# A minibinder against an NlpC/P60 domain-containing protein

The surface that this binder covers on its target, an NlpC/P60 domain-containing protein, is built mostly from strands and loops, with a small contribution from a helix. It is rich in positively charged arginine and lysine, and in the polar amides of asparagine and glutamine. The binder has 77 residues.

Target sequence: MKSIDALLDRKYDPEKYHCVHFLIEAADYIFGLDYSDSFVGLTTSLHETLRTSRLNAKQGRRINTPIDGTIILMTNANQSSHVGLFYCGRVLHLTEMGVHFLPLITIQRLYKRIRYYEPITHSKEPA

Starting binder sequence: MKEIKLFIFLIGGETELSKEEVKELLRLAGFESYIDEIDYDEVYYDEDEIDEYPDYFLGSNVVTYNGKDYEVVISEN

Predicted structure:
């Protein structure tokens, strides 16, 4: 199991470093996965980033049961959304309160809607 | 007056369901108290539609019906 201690000091900044930036960094650090293509071109608004990424169809397949590396889309009753990374039965994500690494069952109780995406994870072949 | 909206998504696919299948999904998801409040001519099956209606979510559950997994979402305006 790879330690997440190196990630725990990340701080939220709504324009420079929010939950999407953290997701991309954490997935690379823990799994060597490149999720940057899943969130093309948007670094300012979490809501617009998630909406545009779905519309641009770069997301992985929607699944019912998460596996390590699954992207977790968490939505509040007011429809605000956050993204996190599934690892060792827990969800790793960044909010304005800092880095969180909570059990999935706790996350399921905190949010009104939870979606799981299995992203397409393969290396680009050389031209 | 508040309006109750029902969204049903087949996980990994697309679907449309009969009125009776919709009611059965409501029972399986634990939303049977809403059965008489639903306009069954306005059940939404496209996830893009939920993103265009900034409603308040009352609940969401995933249930298995006839070997398929469905997400059932109840919201109000």

All structures here are computed, and every change in binding reflects a prediction model's assessment of the interface, with nothing measured.

In the starting design, the binder's Glu47, Asp51 and Glu71 form salt bridges with target arginines. Binder Tyr53, Asp55, Tyr56 and Phe57 meet the target segment around Ala77 and Gln79. Binder Ser60 and Val73 rest against target Arg113, and binder Ile11 lies along the target loop from Arg62 to Asn64. Each variant is made from the running best, initially this design, and compared with it.

## Target arginines and the segment around Ala77

The first variant combines E47N and D69N. Predicted binding to the target is diminished. In the starting design, Glu47 on the binder's third helix forms salt bridges with target Arg62, Arg113 and Arg115, while Asp69 on its third strand hydrogen-bonds to target Asn64. The variant cannot be placed reliably on the target, so its contacts are unknown. Asparagine can hydrogen-bond but carries no charge, which makes lost attraction to the arginines a plausible cause, although the two mutations cannot be judged separately. Neither is kept.

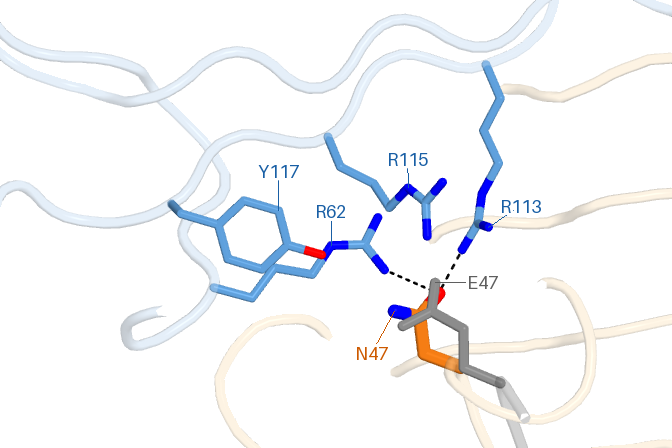
E47N is shown with target Arg62, Arg113, Arg115 and Tyr117, with the old side chain in gray, the new one in orange and the target's residues in blue. Dashes in these pictures mark polar contacts in a single prediction; only those that persist from model to model count as bonds in the text.

Under P54E and F57E, the predicted affinity moves downward. Binder position 54, in a loop, only grazes target Gln79 as either proline or glutamate. Phe57, on the binder's second strand, shares a backbone-to-backbone hydrogen bond with target Ala77 and lies against Thr75, Ala77, Gln79, Lys112 and Arg113. Glu57 engages only Lys112, through packing and a backbone hydrogen bond.

Elsewhere, binder Glu47 loses its salt bridge to target Arg113, binder Asp51 loses its bridge to Arg54, and binder Tyr56 leaves Ala77. The contacts suggest that a charged group substitutes poorly for the nonpolar ring, but removing the proline may also loosen the loop. The starting design remains the running best.

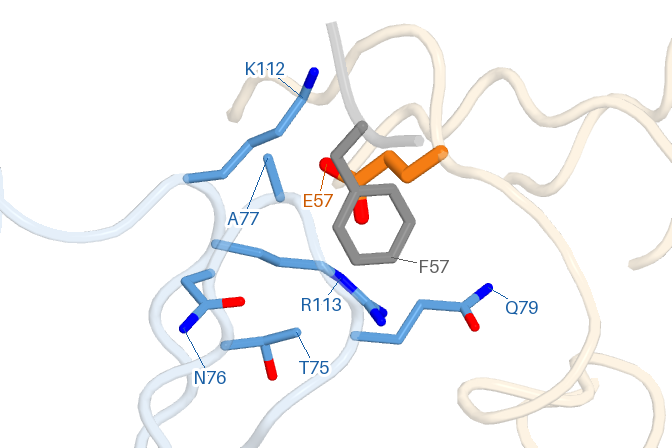
F57E is shown with target Thr75, Asn76, Ala77, Gln79, Lys112 and Arg113.

The pairing of F9R with E71M is worth a look, because it is predicted to impair binding severely. Phe9, on the binder's first strand, makes only glancing contact with target Arg62 and Arg113, whereas binder Glu71 forms salt bridges with both and also leans on Arg113. No dependable bound arrangement emerges for the variant. Removing a negative charge and adding a positive one beside these arginines could turn attraction into repulsion, though each mutation's share is unknown. Both are dropped.

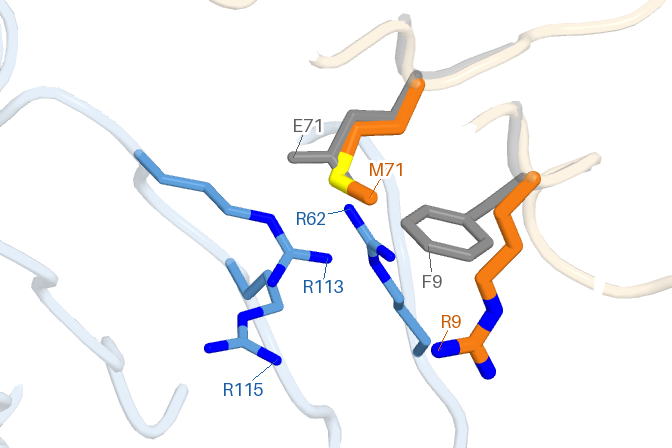
E71M and F9R are shown near target Arg62, Arg113 and Arg115, with the variant laid onto the earlier design's pose.

Were the binder to take on S60A and E71R, the expected result would be a large loss of binding. Ser60, on the binder's second strand, touches target Arg113, one of the partners of binder Glu71. Again the variant's placement is too uncertain to read new contacts from. Alanine merely removes a hydroxyl, while arginine at position 71 reverses a charge facing target Arg62 and Arg113. Repulsion is the likelier explanation, though the pair does not isolate it. The starting design stays.

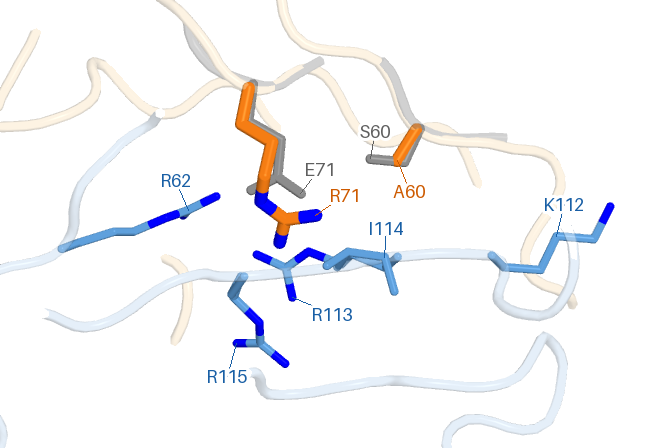
E71R and S60A are overlaid on the earlier design's pose, beside target Arg62, Lys112, Arg113, Ile114 and Arg115.

Next comes F57I, which is predicted to bind more tightly than the running best. Isoleucine preserves the backbone pairing with target Ala77 and still nestles against Ala77, Gln79, Lys112 and Arg113. Contact with Thr75 disappears, while the neighboring binder residue Leu58 gains a backbone hydrogen bond to target Lys112. Isoleucine branches at its beta carbon, a shape that favors strands, and its smaller nonpolar side chain may let this strand settle better against the target. F57I is carried forward.

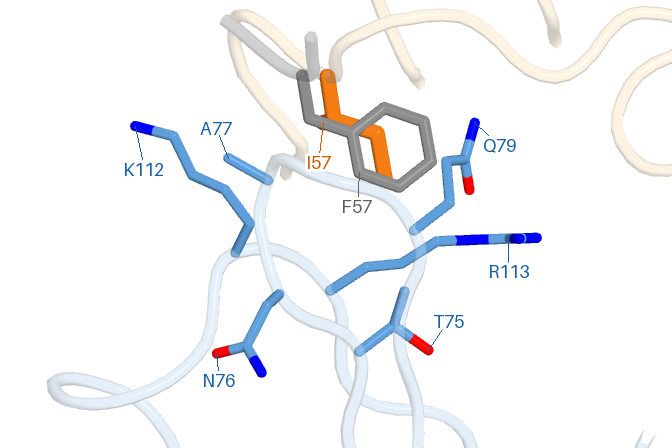
F57I is shown with target Thr75, Asn76, Ala77, Gln79, Lys112 and Arg113.

## Around target Gln79 and Arg113

For I50L, the prediction is a gain in affinity. Ile50, on the binder's third helix, scarcely reaches target Gln79 and Arg113. Leu50 sits against Gln79 and makes a backbone hydrogen bond to it. Binder Asp51 also gains a salt bridge to target Arg113, and binder Tyr53 recovers the backbone hydrogen bond to Gln79 seen in the starting design. Leucine is the same size as isoleucine but generally suits helices better, so it may help position this whole stretch. I50L joins F57I in the running best.

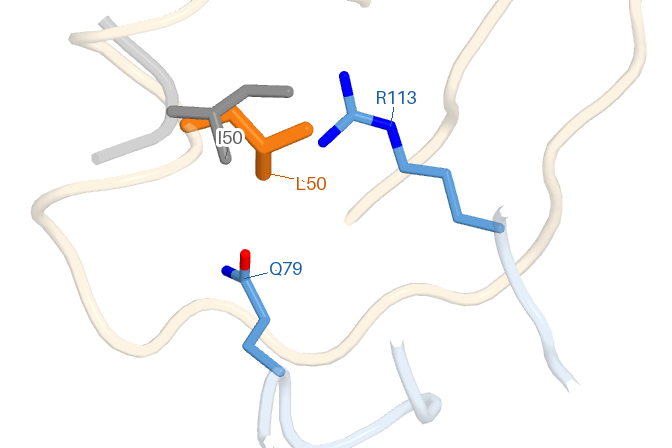
I50L is shown with target Gln79 and Arg113.

Here Y53S and S60A are examined together. Predicted binding is enhanced. In the binder's loop, Ser53 retains tyrosine's backbone hydrogen bond to target Gln79 and adds a further hydrogen bond to that residue, plausibly because a short hydroxyl side chain fits well there. Binder Ala60 rests against target Arg113 just as serine does.

The new bond is an appealing explanation, but neither mutation is tested alone. The result does suggest that E71R, more than S60A, lies behind the earlier predicted loss. Both Y53S and S60A enter the running best.

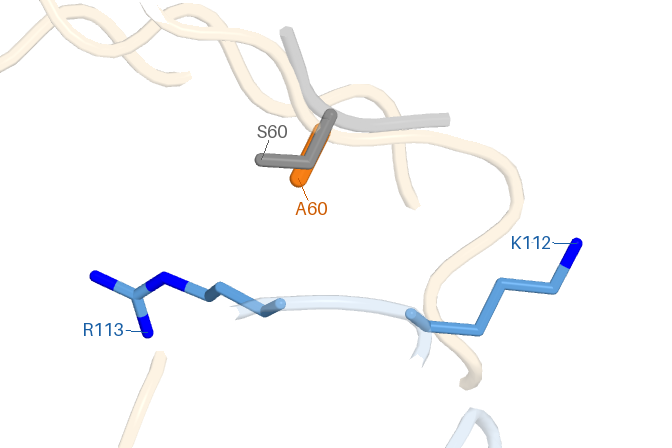
S60A is shown with target Lys112 and Arg113.

Under I57P, the computed affinity falls sharply. Binder Ile57 pairs with the backbone of target Ala77 and also touches Gln79, Lys112 and Arg113, whereas Pro57 holds no lasting contact. Binder Ser53 loses a hydrogen bond to Gln79, and binder Ala60 and Val73 come away from Arg113, although Leu50 now touches it. Proline lacks a backbone amide hydrogen and fits poorly into regular strands, so it probably disrupts both the pairing and the surrounding geometry. Ile57 is retained.

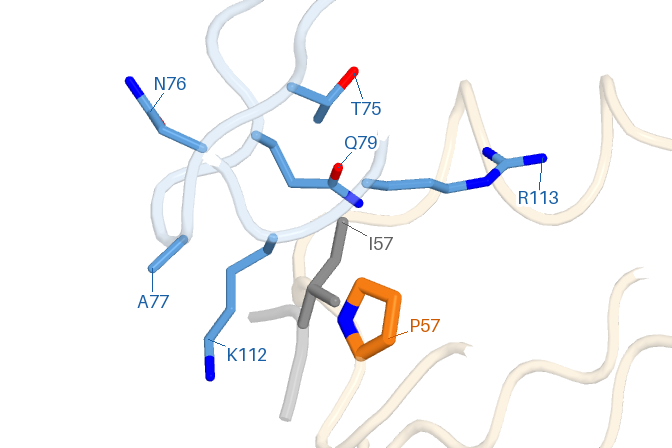
I57P is shown with target Thr75, Asn76, Ala77, Gln79, Lys112 and Arg113.

## The binder's outer surface, third helix and second strand

E16K deserves a look, because it is not predicted to move binding. This binder loop position has no persistent contact with the target as either glutamate or lysine. A charge reversal seems to be tolerated when it lies away from the target's arginines. The running best keeps Glu16.

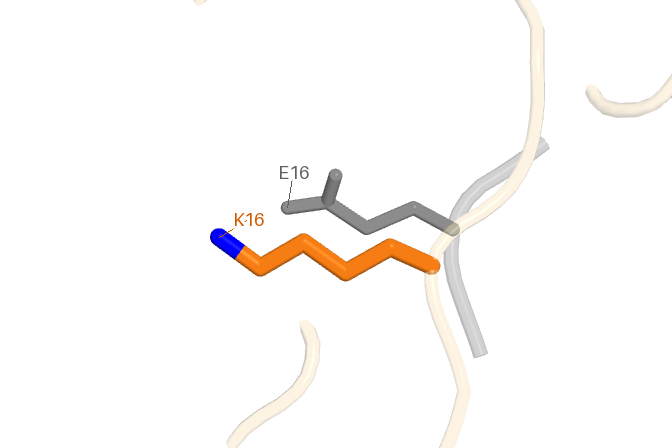
E16K is shown, with no target residue close enough to be drawn.

Were the binder to adopt Y56K, the expected result would be essentially no change in binding. Tyr56, on the binder's second strand, lies against target Ala77 and Asn78, while Lys56 touches only Ala77. The hydrocarbon portion of lysine may stand in for part of the ring, and the Asn78 contact appears dispensable. The mutation is not carried forward.

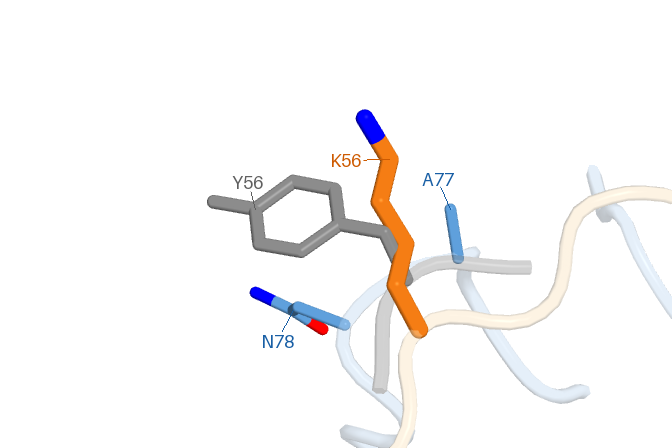
Y56K is shown with target Ala77 and Asn78.

Next comes L50Y, which is predicted to bind more loosely than the running best. Binder Leu50 makes a backbone hydrogen bond to target Gln79. Tyr50 hydrogen-bonds to Gln79 in a different way and presses against both Gln79 and Arg113, but binder Ser53 loses its hydrogen bonding to Gln79, including the backbone bond. Tyrosine may be gaining its contacts at the expense of a more useful arrangement next door. Leu50 stays.

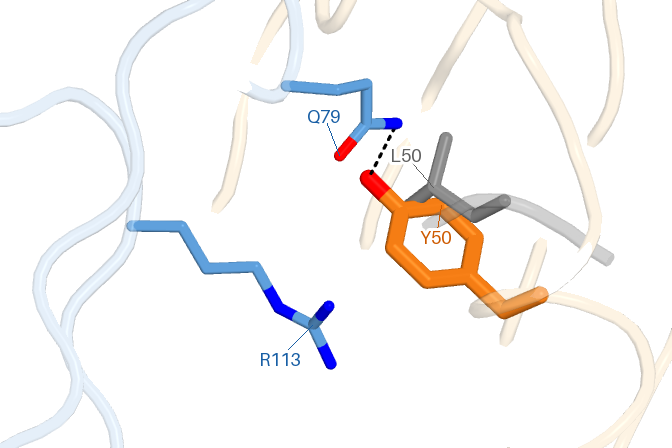
L50Y is shown with target Gln79 and Arg113.

For E3K with N77Q, the prediction is little or no change in affinity. Binder positions 3 and 77 lie on the first and third strands, and neither engages the target consistently before or after mutation. That separation from the interface probably explains the result. Neither mutation is kept.

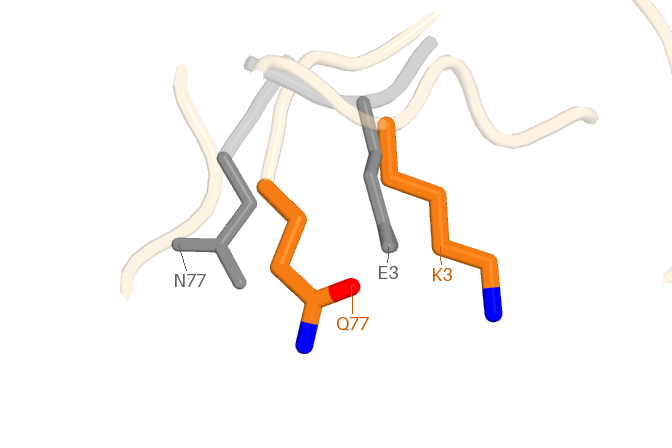
E3K and N77Q are shown, with no target residue near enough to appear.

Here L50F is examined. Predicted binding is essentially unaffected. Binder Phe50 keeps leucine's backbone hydrogen bond to target Gln79 and adds packing against Gln79 and Arg113, with no evident benefit. Binder Ser53 keeps its bonds. Because phenylalanine is tyrosine without the hydroxyl, the comparison suggests that an aromatic ring fits here and that the hydroxyl is what disturbs the network around Gln79. The running best retains Leu50.

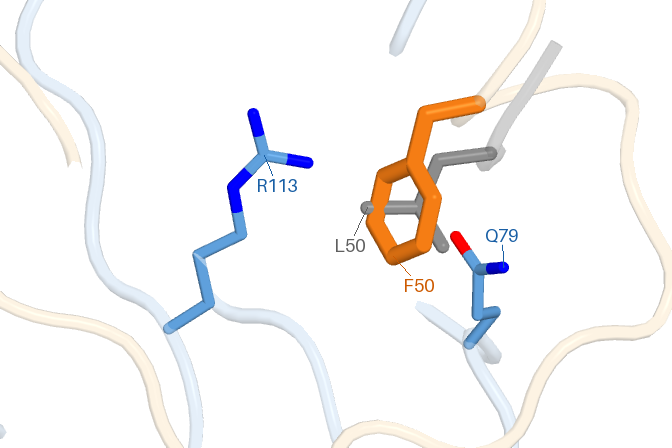
L50F is shown with target Gln79 and Arg113.

Under L58E, the modelled affinity stays about where it is. Leucine and glutamate at this position on the binder's second strand both make a backbone hydrogen bond to target Lys112, and glutamate forms no salt bridge. A contact of this kind may depend little on the side chain, and placing an acid near a lysine does not guarantee an ion pair. Leu58 remains.

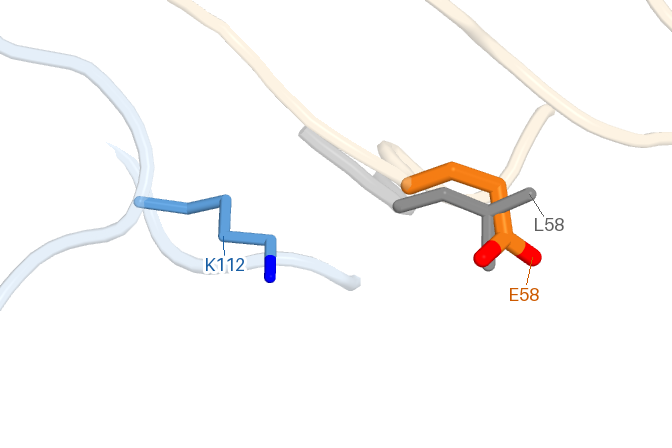
L58E is shown with target Lys112.

The combination of E3K and E16K is worth a look, because it leaves predicted binding about the same. Neither binder position holds a stable contact with the target in either form. Even two charge reversals are tolerated together, which suggests that the location of a charge matters more here than the binder's net charge. The running best is unchanged.

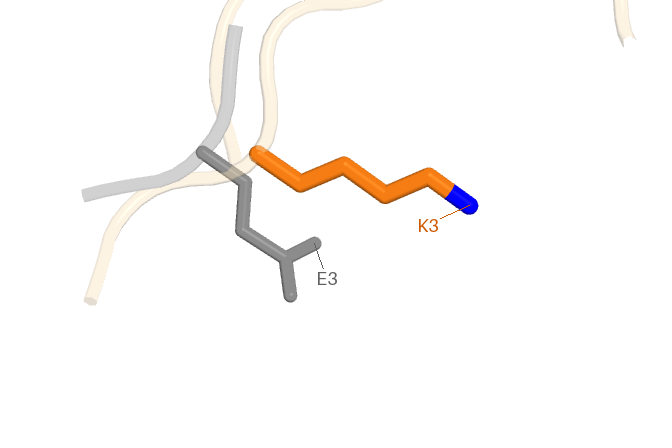
E3K is shown, with no target residue close enough to be drawn.

Were the binder to take on I57E, the predicted result would be a large loss of binding. Glu57 preserves the backbone pairing with target Ala77 and the packing against Ala77, Lys112 and Arg113, but loses touch with Gln79. Binder Leu50 and Ser53 also lose their hydrogen bonds to Gln79, and a new hydrogen bond from binder Glu47 to target Tyr117 evidently does not compensate.

This variant isolates glutamate at position 57, and it indicates that backbone pairing alone is insufficient. A carboxylate is costly to remove from water and may unsettle Gln79, which a nonpolar side chain appears to support. The mutation is dropped.

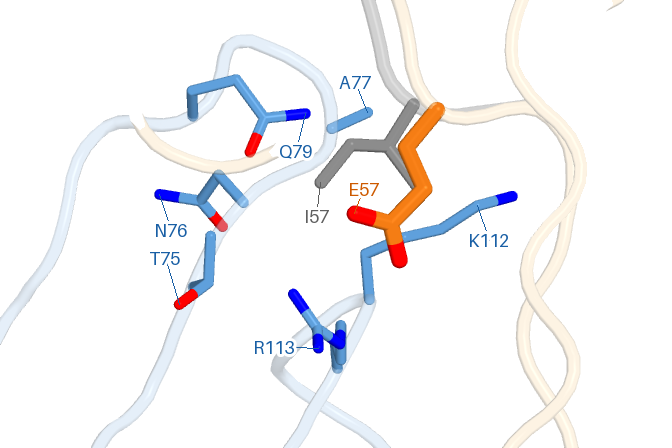
I57E is shown with target Thr75, Asn76, Ala77, Gln79, Lys112 and Arg113.

## The interface as a whole

The best design overall carries I50L, Y53S, F57I and S60A. It is predicted to bind far better than the starting design, and its interface is modelled with confidence.

Final binder sequence: MKEIKLFIFLIGGETELSKEEVKELLRLAGFESYIDEIDYDEVYYDEDELDESPDYILGANVVTYNGKDYEVVISEN

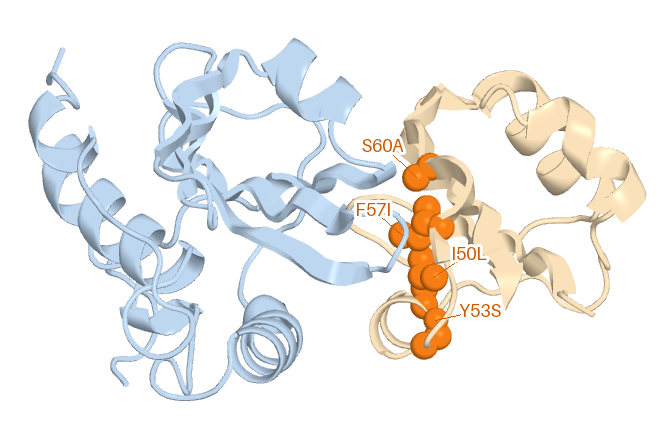
The whole final complex is shown with the target in pale blue, the binder in pale orange and the side chains that differ from the start as orange spheres.

The predictions favor acidic binder side chains facing the target's arginines. In the final design, Glu47 pairs with Arg62, Arg113 and Arg115, Asp51 with Arg113 and Arg115, and Glu71 with Arg62 and Arg113. Small nonpolar binder residues, Ala60 and Val73, also lie against Arg113, while binder Ile11 and Asp69 meet the target loop at Asn64.

They also favor a nonpolar, strand-forming residue at binder position 57, paired with the backbone of target Ala77, with isoleucine the best of those tried. Around target Gln79, they favor leucine or phenylalanine at binder position 50 and a small hydrogen-bonding serine at 53, the latter tested only alongside Ala60. Binder positions 3, 16, 56, 58 and 77 tolerate the substitutions tried.

The predictions argue against proline or glutamate at 57, tyrosine at 50 and, on the evidence of paired mutations, neutralizing or reversing the acids at 47 and 71. Above all, they favor changes that leave the salt bridges and the hydrogen bonds to target Gln79 intact.